The site on this target, an HPr domain-containing protein from Hungatella hathewayi, mixes exposed hydrocarbon with charge. A binder has to cover leucine, methionine and valine side chains while accommodating the arginines and lysines beside them. The starting design was a helical minibinder of 92 residues. All structures and all gains, losses and neutral effects reported here were computational estimates, not measurements.

Target sequence: MMEREVICGLPAGIHARTAVELYCLAKKYSGTMTLEHEGVCSNLLSMLDIMRLNVACGDKVRLAIQSPEETMAMEAIVNYIQGGQL

Starting binder: SSDERETIKDVAEAINELFDELKEIVKEIKEGEEEEEEGGIDVEEVKEAVKDDFKELKEEAKEVAEEDPDYAEEAEEIIDRIDELIEEIKNL

A model of the two together, with the target as the first chain:
């Protein structure tokens, strides 16, 4: 299992479109992937729950990945949350 | 958030925003299919995932309606809205 703190660099934070894009990215990997914001922990594969975290640009979140692919998944998802593009 | 469980208004906004985004994605794919094929988003998979999220929220709303009389009417409105949206997703 890998865990990292990430500063959200997405200009609009995590809202509907970015939640869909996160879902599509996370779905490529097997295992368990969760995002935590201010004590609330949500599954990356639940777009609605991720939106309900209310992450804004500049907020600190904690990403946890337990996967055979966790190194690749962590790198890809951290890059996206920090404001990276495809 | 734990202290609010989210207000009914915030929940209603989230489900409408996600549905509106799904509609936009479907529209973009239809336009891309007319010009060029574009990979990346599996629309059918996203539709099913959104419906699953809505069904789970519906169960949460039912629990609120049973446990908290102050919010029962608003919870029933969320349930009704979710049922509408699930049906509309089938038509996208």
């Amino acid at each position: 299992m890998m865990e990292r703190e990430v500063i959200c660099g997405l200009p609009a934070g995590i809202h509907a479109r970015t939640a869909v894009e996160l879902y599509c990215l996370a779905k490529k990997y097997s295992g368990t992937m969760t995002l935590e914001h201010e004590g609330v922990c949500s599954n990356l594969l639940s777009m609605l729950d991720i939106m309900r975290l209310n992450v804004a640009c500049g907020d600190k979140v904690r990403l946890a990945i337990q996967s055979p692919e966790e190194t690749m998944a962590m790198e890809a998802i951290v890059n996206y949350i920090q404001g990276g593009q495809l | 958030s734990s202290d609010e469980r989210e207000t009914i208004k915030d929940v209603a906004e989230a489900i409408n925003e996600l549905f509106d985004e799904l509609k936009e994605i479907v529209k973009e794919i239809k336009e891309g299919e007319e010009e060029e094929e574009e990979g990346g988003i599996d629309v059918e998979e996203v539709k099913e995932a959104v419906k699953d999220d809505f069904k789970e929220l519906k169960e949460e709303a039912k629990e609120v309606a049973e446990e908290d009389p102050d919010y029962a009417e608003e919870a029933e409105e969320i349930i009704d809205r979710i049922d509408e949206l699930i049906e509309e997703i089938k038509n996208l």

Swapped positions always belong to the binder, and the target's residues are marked as such. Each variant was built on and compared with the working design, the best found up to that point.

## Variant 1

The swaps were E to Q at position 17 and L to Q at position 18. E17 had grazed target A16 and M51, while L18 lay against target M47, L48 and M51. The predicted interaction suffered badly, and no reliable pose emerged. A polar amide probably suited that hydrophobic patch poorly, though neither swap was tested alone.

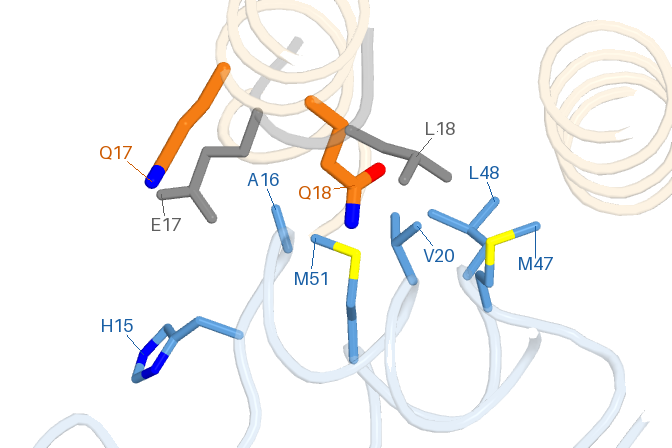
L to Q at 18 and E to Q at 17, overlaid on the earlier pose near target M47, L48 and M51, with old side chains gray, new ones orange and target residues blue. Dashes in these pictures mark polar contacts in a single prediction; the text goes by what most predictions agree on, which may be fewer bonds.

## Variant 2

This variant combined E to D at positions 21 and 28 with F to I at position 54. The glutamates had formed salt bridges with target R17, and F54 had contacted target L48. Once these swaps were made, the modelled interaction was severely undermined. The binder could not be placed with confidence. Shorter side chains may have fallen short of their partners.

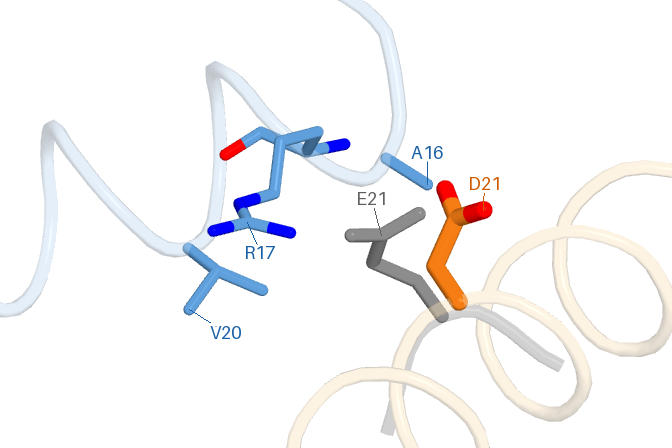
E to D at 21, overlaid on the earlier pose beside target A16, R17 and V20.

## Variant 3

The binder was changed by E to R at position 17, on the interface's edge, and A to S at position 49, which sat against target Y23. A large impairment of predicted binding followed. S49 still met the tyrosine, but the pose shifted and binder E21 lost its salt bridge to target R17. Added positive charge may have suited this arginine-bearing surface poorly.

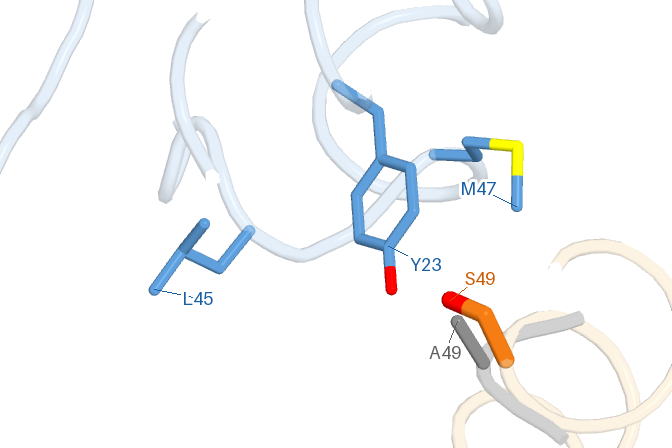
A to S at 49, with target Y23, L45 and M47.

## Variant 4

S to N at position 1 lay outside the interface, whereas E to W at position 45 replaced a residue that touched target Y23 and paired with target K27. The computed interaction suffered heavily. W45 found no lasting partner, and binder V46 lost target Y23. Giving up a charge pair for unused bulk was the likely cost.

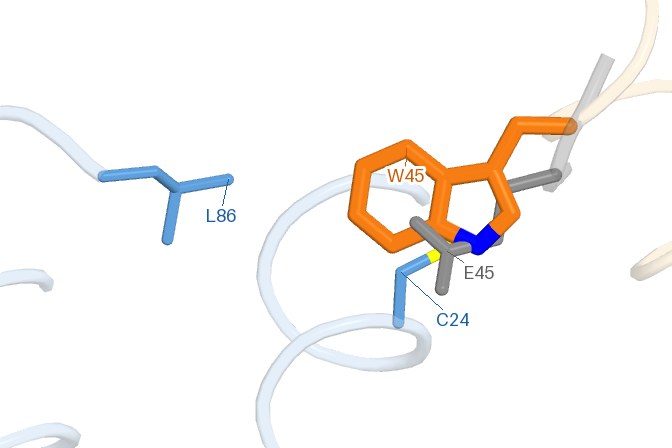
E to W at 45, with the old binder overlaid on the new pose and target C24 and L86 drawn.

## Variant 5

The swaps were E to Q at position 21, A to L at position 49 and L to Y at position 57. The old residues had met target R17, Y23 and L48, respectively. With these in place, the predicted interaction was greatly weakened and no dependable pose remained. Lost charge or crowding could each have been responsible.

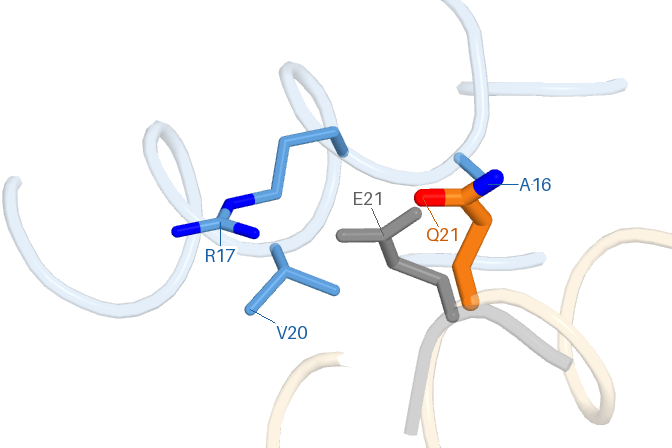
E to Q at 21, overlaid on the earlier pose near target A16, R17 and V20.

## Variant 6

The binder received A to M at position 14 and V to I at position 50. A14 had barely reached target L48 and M51, and V50 had rested on target M47. Predicted binding was enhanced, and this became the working design. M14 extended to target M51 and R52, while I50 stayed on target M47. Together, the larger hydrophobic side chains probably filled spare room.

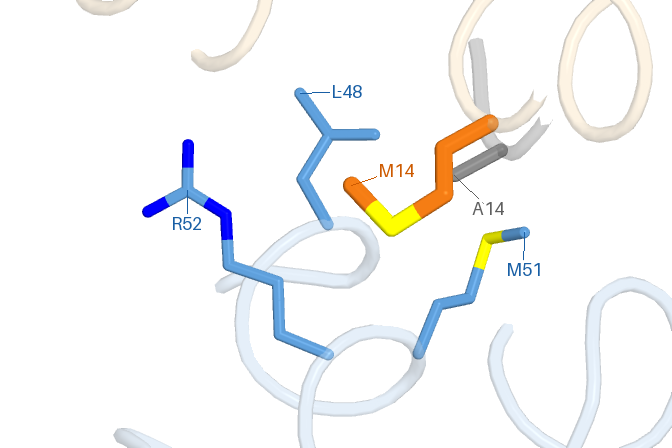
A to M at 14, with target L48, M51 and R52.

## Variant 7

This variant carried E to L at position 17, I to A at position 25 and E to Q at position 60. E17 had been peripheral, I25 had covered target R17 and V20, and E60 had paired with target R52. The modelled interaction suffered. In a shifted pose, L17 reached target R52, A25 moved to target A16 and Q60 made no stable contact. The new contacts apparently did not repay the loss of a salt bridge and of binder L18's hold on target M47.

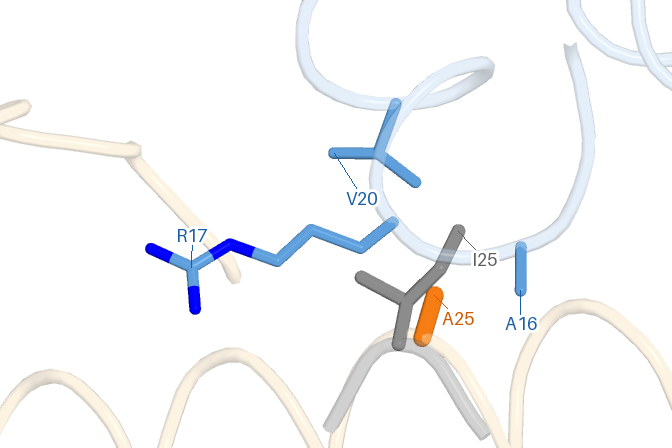
I to A at 25, with the old binder overlaid on the new pose near target A16, R17 and V20.

## Variant 8

M to V at position 14 replaced a contact with target M51 and R52, and A to W at position 49 replaced one with target Y23. Once both were made, the predicted interaction was sharply undermined. V14 retained only target M51. W49 touched target Y23 and K27, but binder V46 came away from target Y23 and M47, suggesting that the indole wedged the surfaces apart.

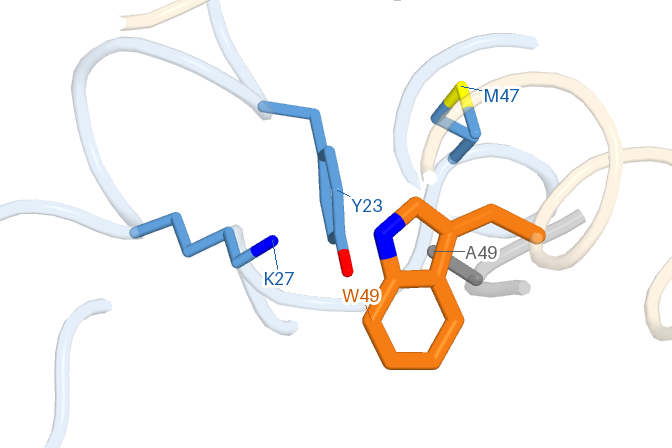
A to W at 49, with target Y23, K27 and M47.

## Variant 9

The swaps were E to L at position 37, G to L at position 40 and V to L at position 46. Only V46 had held steady contacts, with target V20, Y23 and M47. An enhancement of computed binding followed, and all three were carried forward. L37 and L40 settled on target C24 and L86, with L37 also meeting target E21, while L46 kept target V20 and M47. Bringing the second helix onto a hydrophobic patch plausibly enlarged the buried surface.

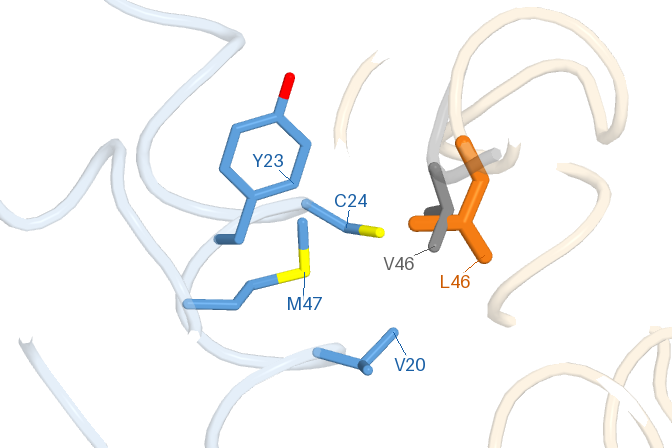
V to L at 46, with target V20, Y23, C24 and M47.

## Variant 10

N to D at position 16 and D to N at position 52 altered residues with no regular target contact. The predicted interaction was essentially unaffected, and the working design stood. Both new residues also stayed clear of the target, and the net charge was unchanged.

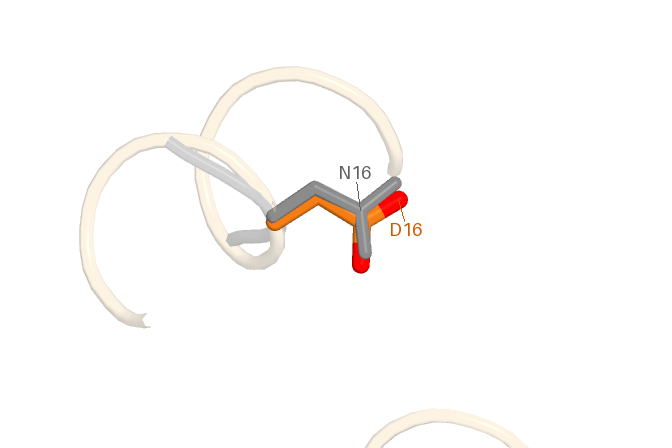
N to D at 16, with no target residue near enough to draw.

## Variant 11

This variant combined S to L at position 2, I to V at position 15 and K to E at position 62. Of these, only I15 had engaged the target, at L48. The modelled interaction was strengthened, giving a new working design. V15 kept that contact, L2 brushed target R52 and E62 made no steady contact. Binder L46 gained target Y23, but binder E56 came close to the like-charged target D49. The contacts offered no clear explanation for the gain.

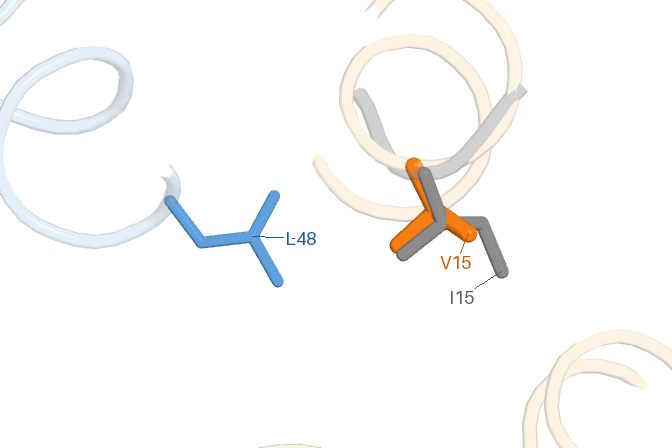
I to V at 15, with target L48.

## Variant 12

The binder was changed by E to W at position 28, L to W at position 40 and E to K at position 45. E28 had paired with target R17, L40 had covered target C24 and L86, and E45 now only grazed target K27. Predicted binding was greatly impaired. W28 lost its partner, W40 kept only target L86, and K45 skimmed target Y23. Binder V15 and L18 also left target L48, so the disruption seemingly spread to the central patch.

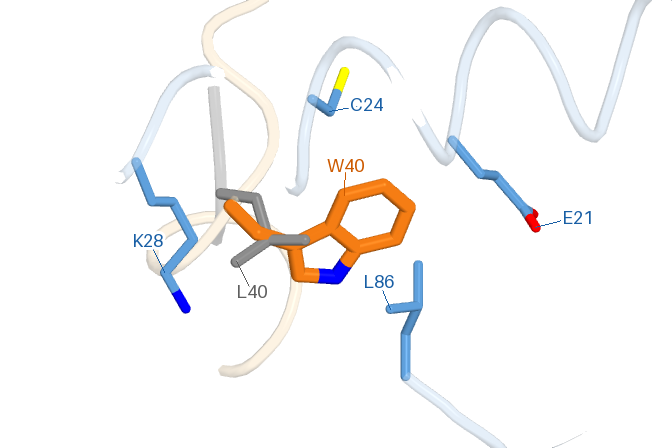
L to W at 40, with target E21, C24, K28 and L86.

## Variant 13

The swaps were V to S at position 11, E to R at position 17 and I to V at position 25. V11 and E17 had been marginal contacts, while I25 lay on target R17 and V20. The computed interaction suffered. S11 and R17 of the binder held no contacts, and V25 moved to target A16. As with alanine there, binder L18 lost target M47, hinting that isoleucine helped keep the first helix in register.

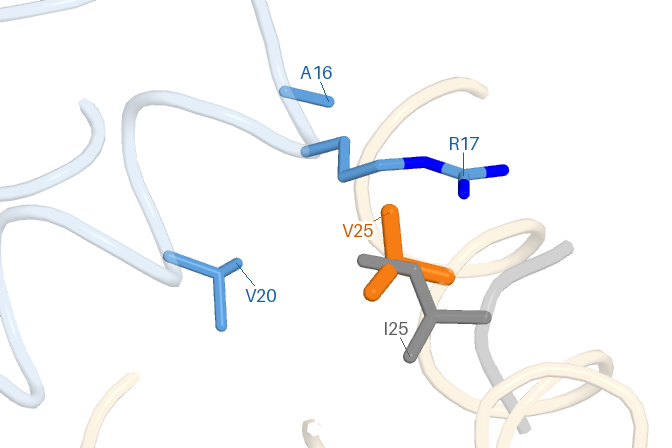
I to V at 25, with the old binder overlaid on the new pose near target A16, R17 and V20.

## Variant 14

This variant carried E to W at position 34, F to N at position 54 and E to D at position 60. The old residues had engaged target R17, L48 and R52, respectively. Once they were replaced, the predicted interaction was severely undermined. None of the new residues kept a steady contact. Salt bridges and hydrophobic cover disappeared together, so their shares of the loss could not be separated.

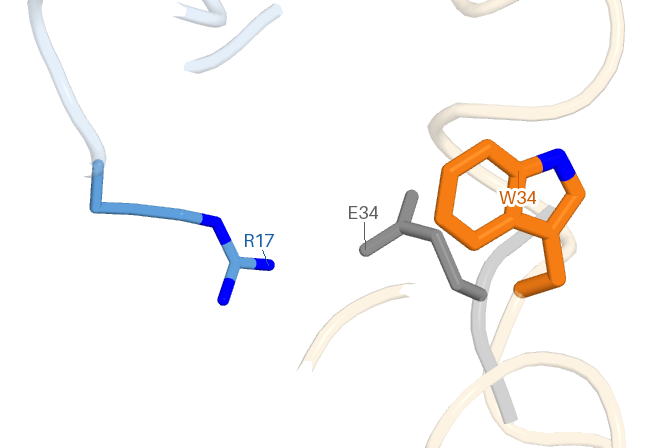
E to W at 34, with target R17.

## Variant 15

The binder received E to P at position 6, E to L at position 36 and I to V at position 50. E6 had paired with target R52, E36 had brushed target L86, and I50 had rested on target M47. Modelled binding was impaired. L36 remained marginal and V50 still met target M47, but P6 lost the arginine. The missing salt bridge and the smaller side chain at 50 may both have contributed.

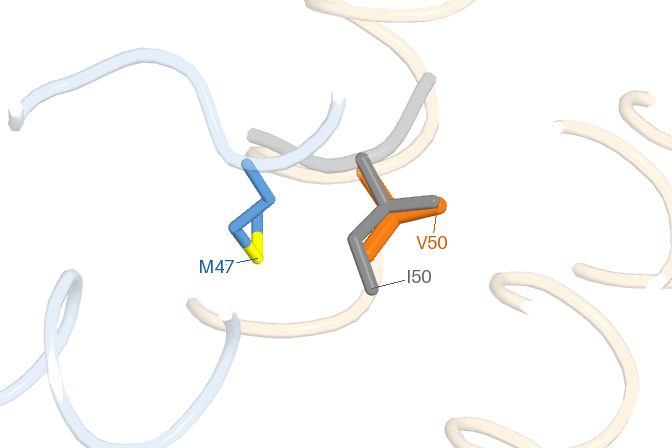
I to V at 50, with target M47.

## Variant 16

I to V at position 25 was paired with I to Y at position 50, altering contacts with target R17, V20 and M47. The predicted interaction suffered greatly. V25 kept only target R17. Y50 still touched target M47, but binder L18 lost target M47 and L48. The aromatic ring was probably too large and displaced its neighbours.

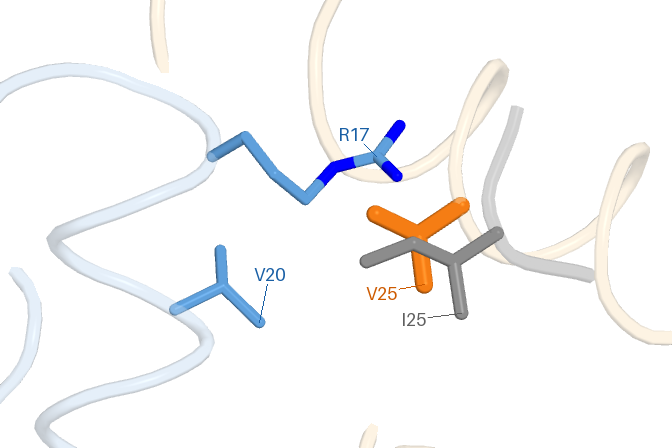
I to V at 25, with target R17 and V20.

## Variant 17

The swaps were E to H at position 17, E to D at position 34 and L to G at position 37. E17 had been peripheral, E34 had paired with target R17, and L37 had covered target E21, C24 and L86. With these made, the computed interaction was weakened. H17 remained peripheral, while D34 and G37 lost their contacts, probably for lack of reach.

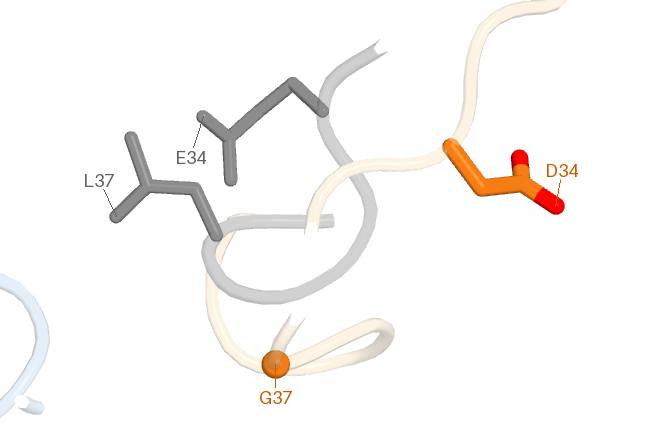
L to G at 37 and E to D at 34, with the old binder overlaid on the new pose and no target residue close enough to draw.

## What the target wants

The best design was variant 11, which also carried the swaps of variants 6 and 9. Its interface was modelled with confidence, and it was predicted to bind far better than the start.

Final binder: SLDERETIKDVAEMVNELFDELKEIVKEIKEGEEEELEGLIDVEELKEAIKDDFKELKEEAEEVAEEDPDYAEEAEEIIDRIDELIEEIKNL

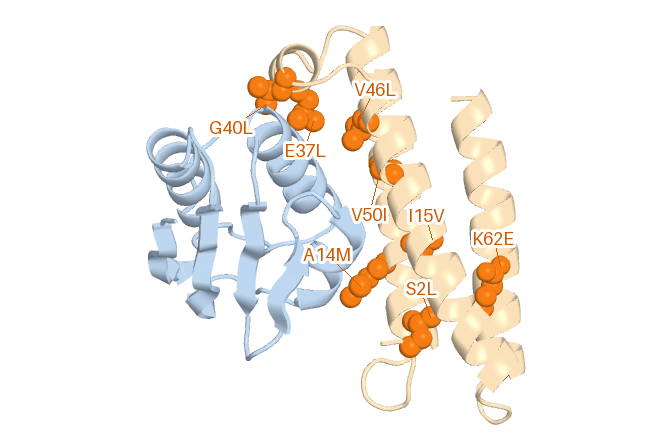
The final complex, with the target pale blue, the binder pale orange and side chains that differ from the start as orange spheres.

The predictions favored a hydrophobic centre, with binder M14, V15, L18, I50, F54 and L57 covering target M47, L48 and M51, and binder D53 hydrogen bonding to the backbone of target M47 and L48. Aliphatic residues extended that surface: I25 and L46 on target V20, and L37, L40 and I41 around target C24. Position 49 appeared to need alanine against target Y23.

Around the rim, the models favored full-length glutamates, at 21, 28 and 34 for target R17 and at 6 and 60 for target R52. Every variant that replaced E17 also fared worse, although its contacts did not show why. Since swaps always came in groups, these preferences remain inferences. The predictions argued against shortening or neutralizing the rim acids, putting polar residues in the centre, trimming I25, and introducing bulky aromatics at 40, 45, 49 or 50.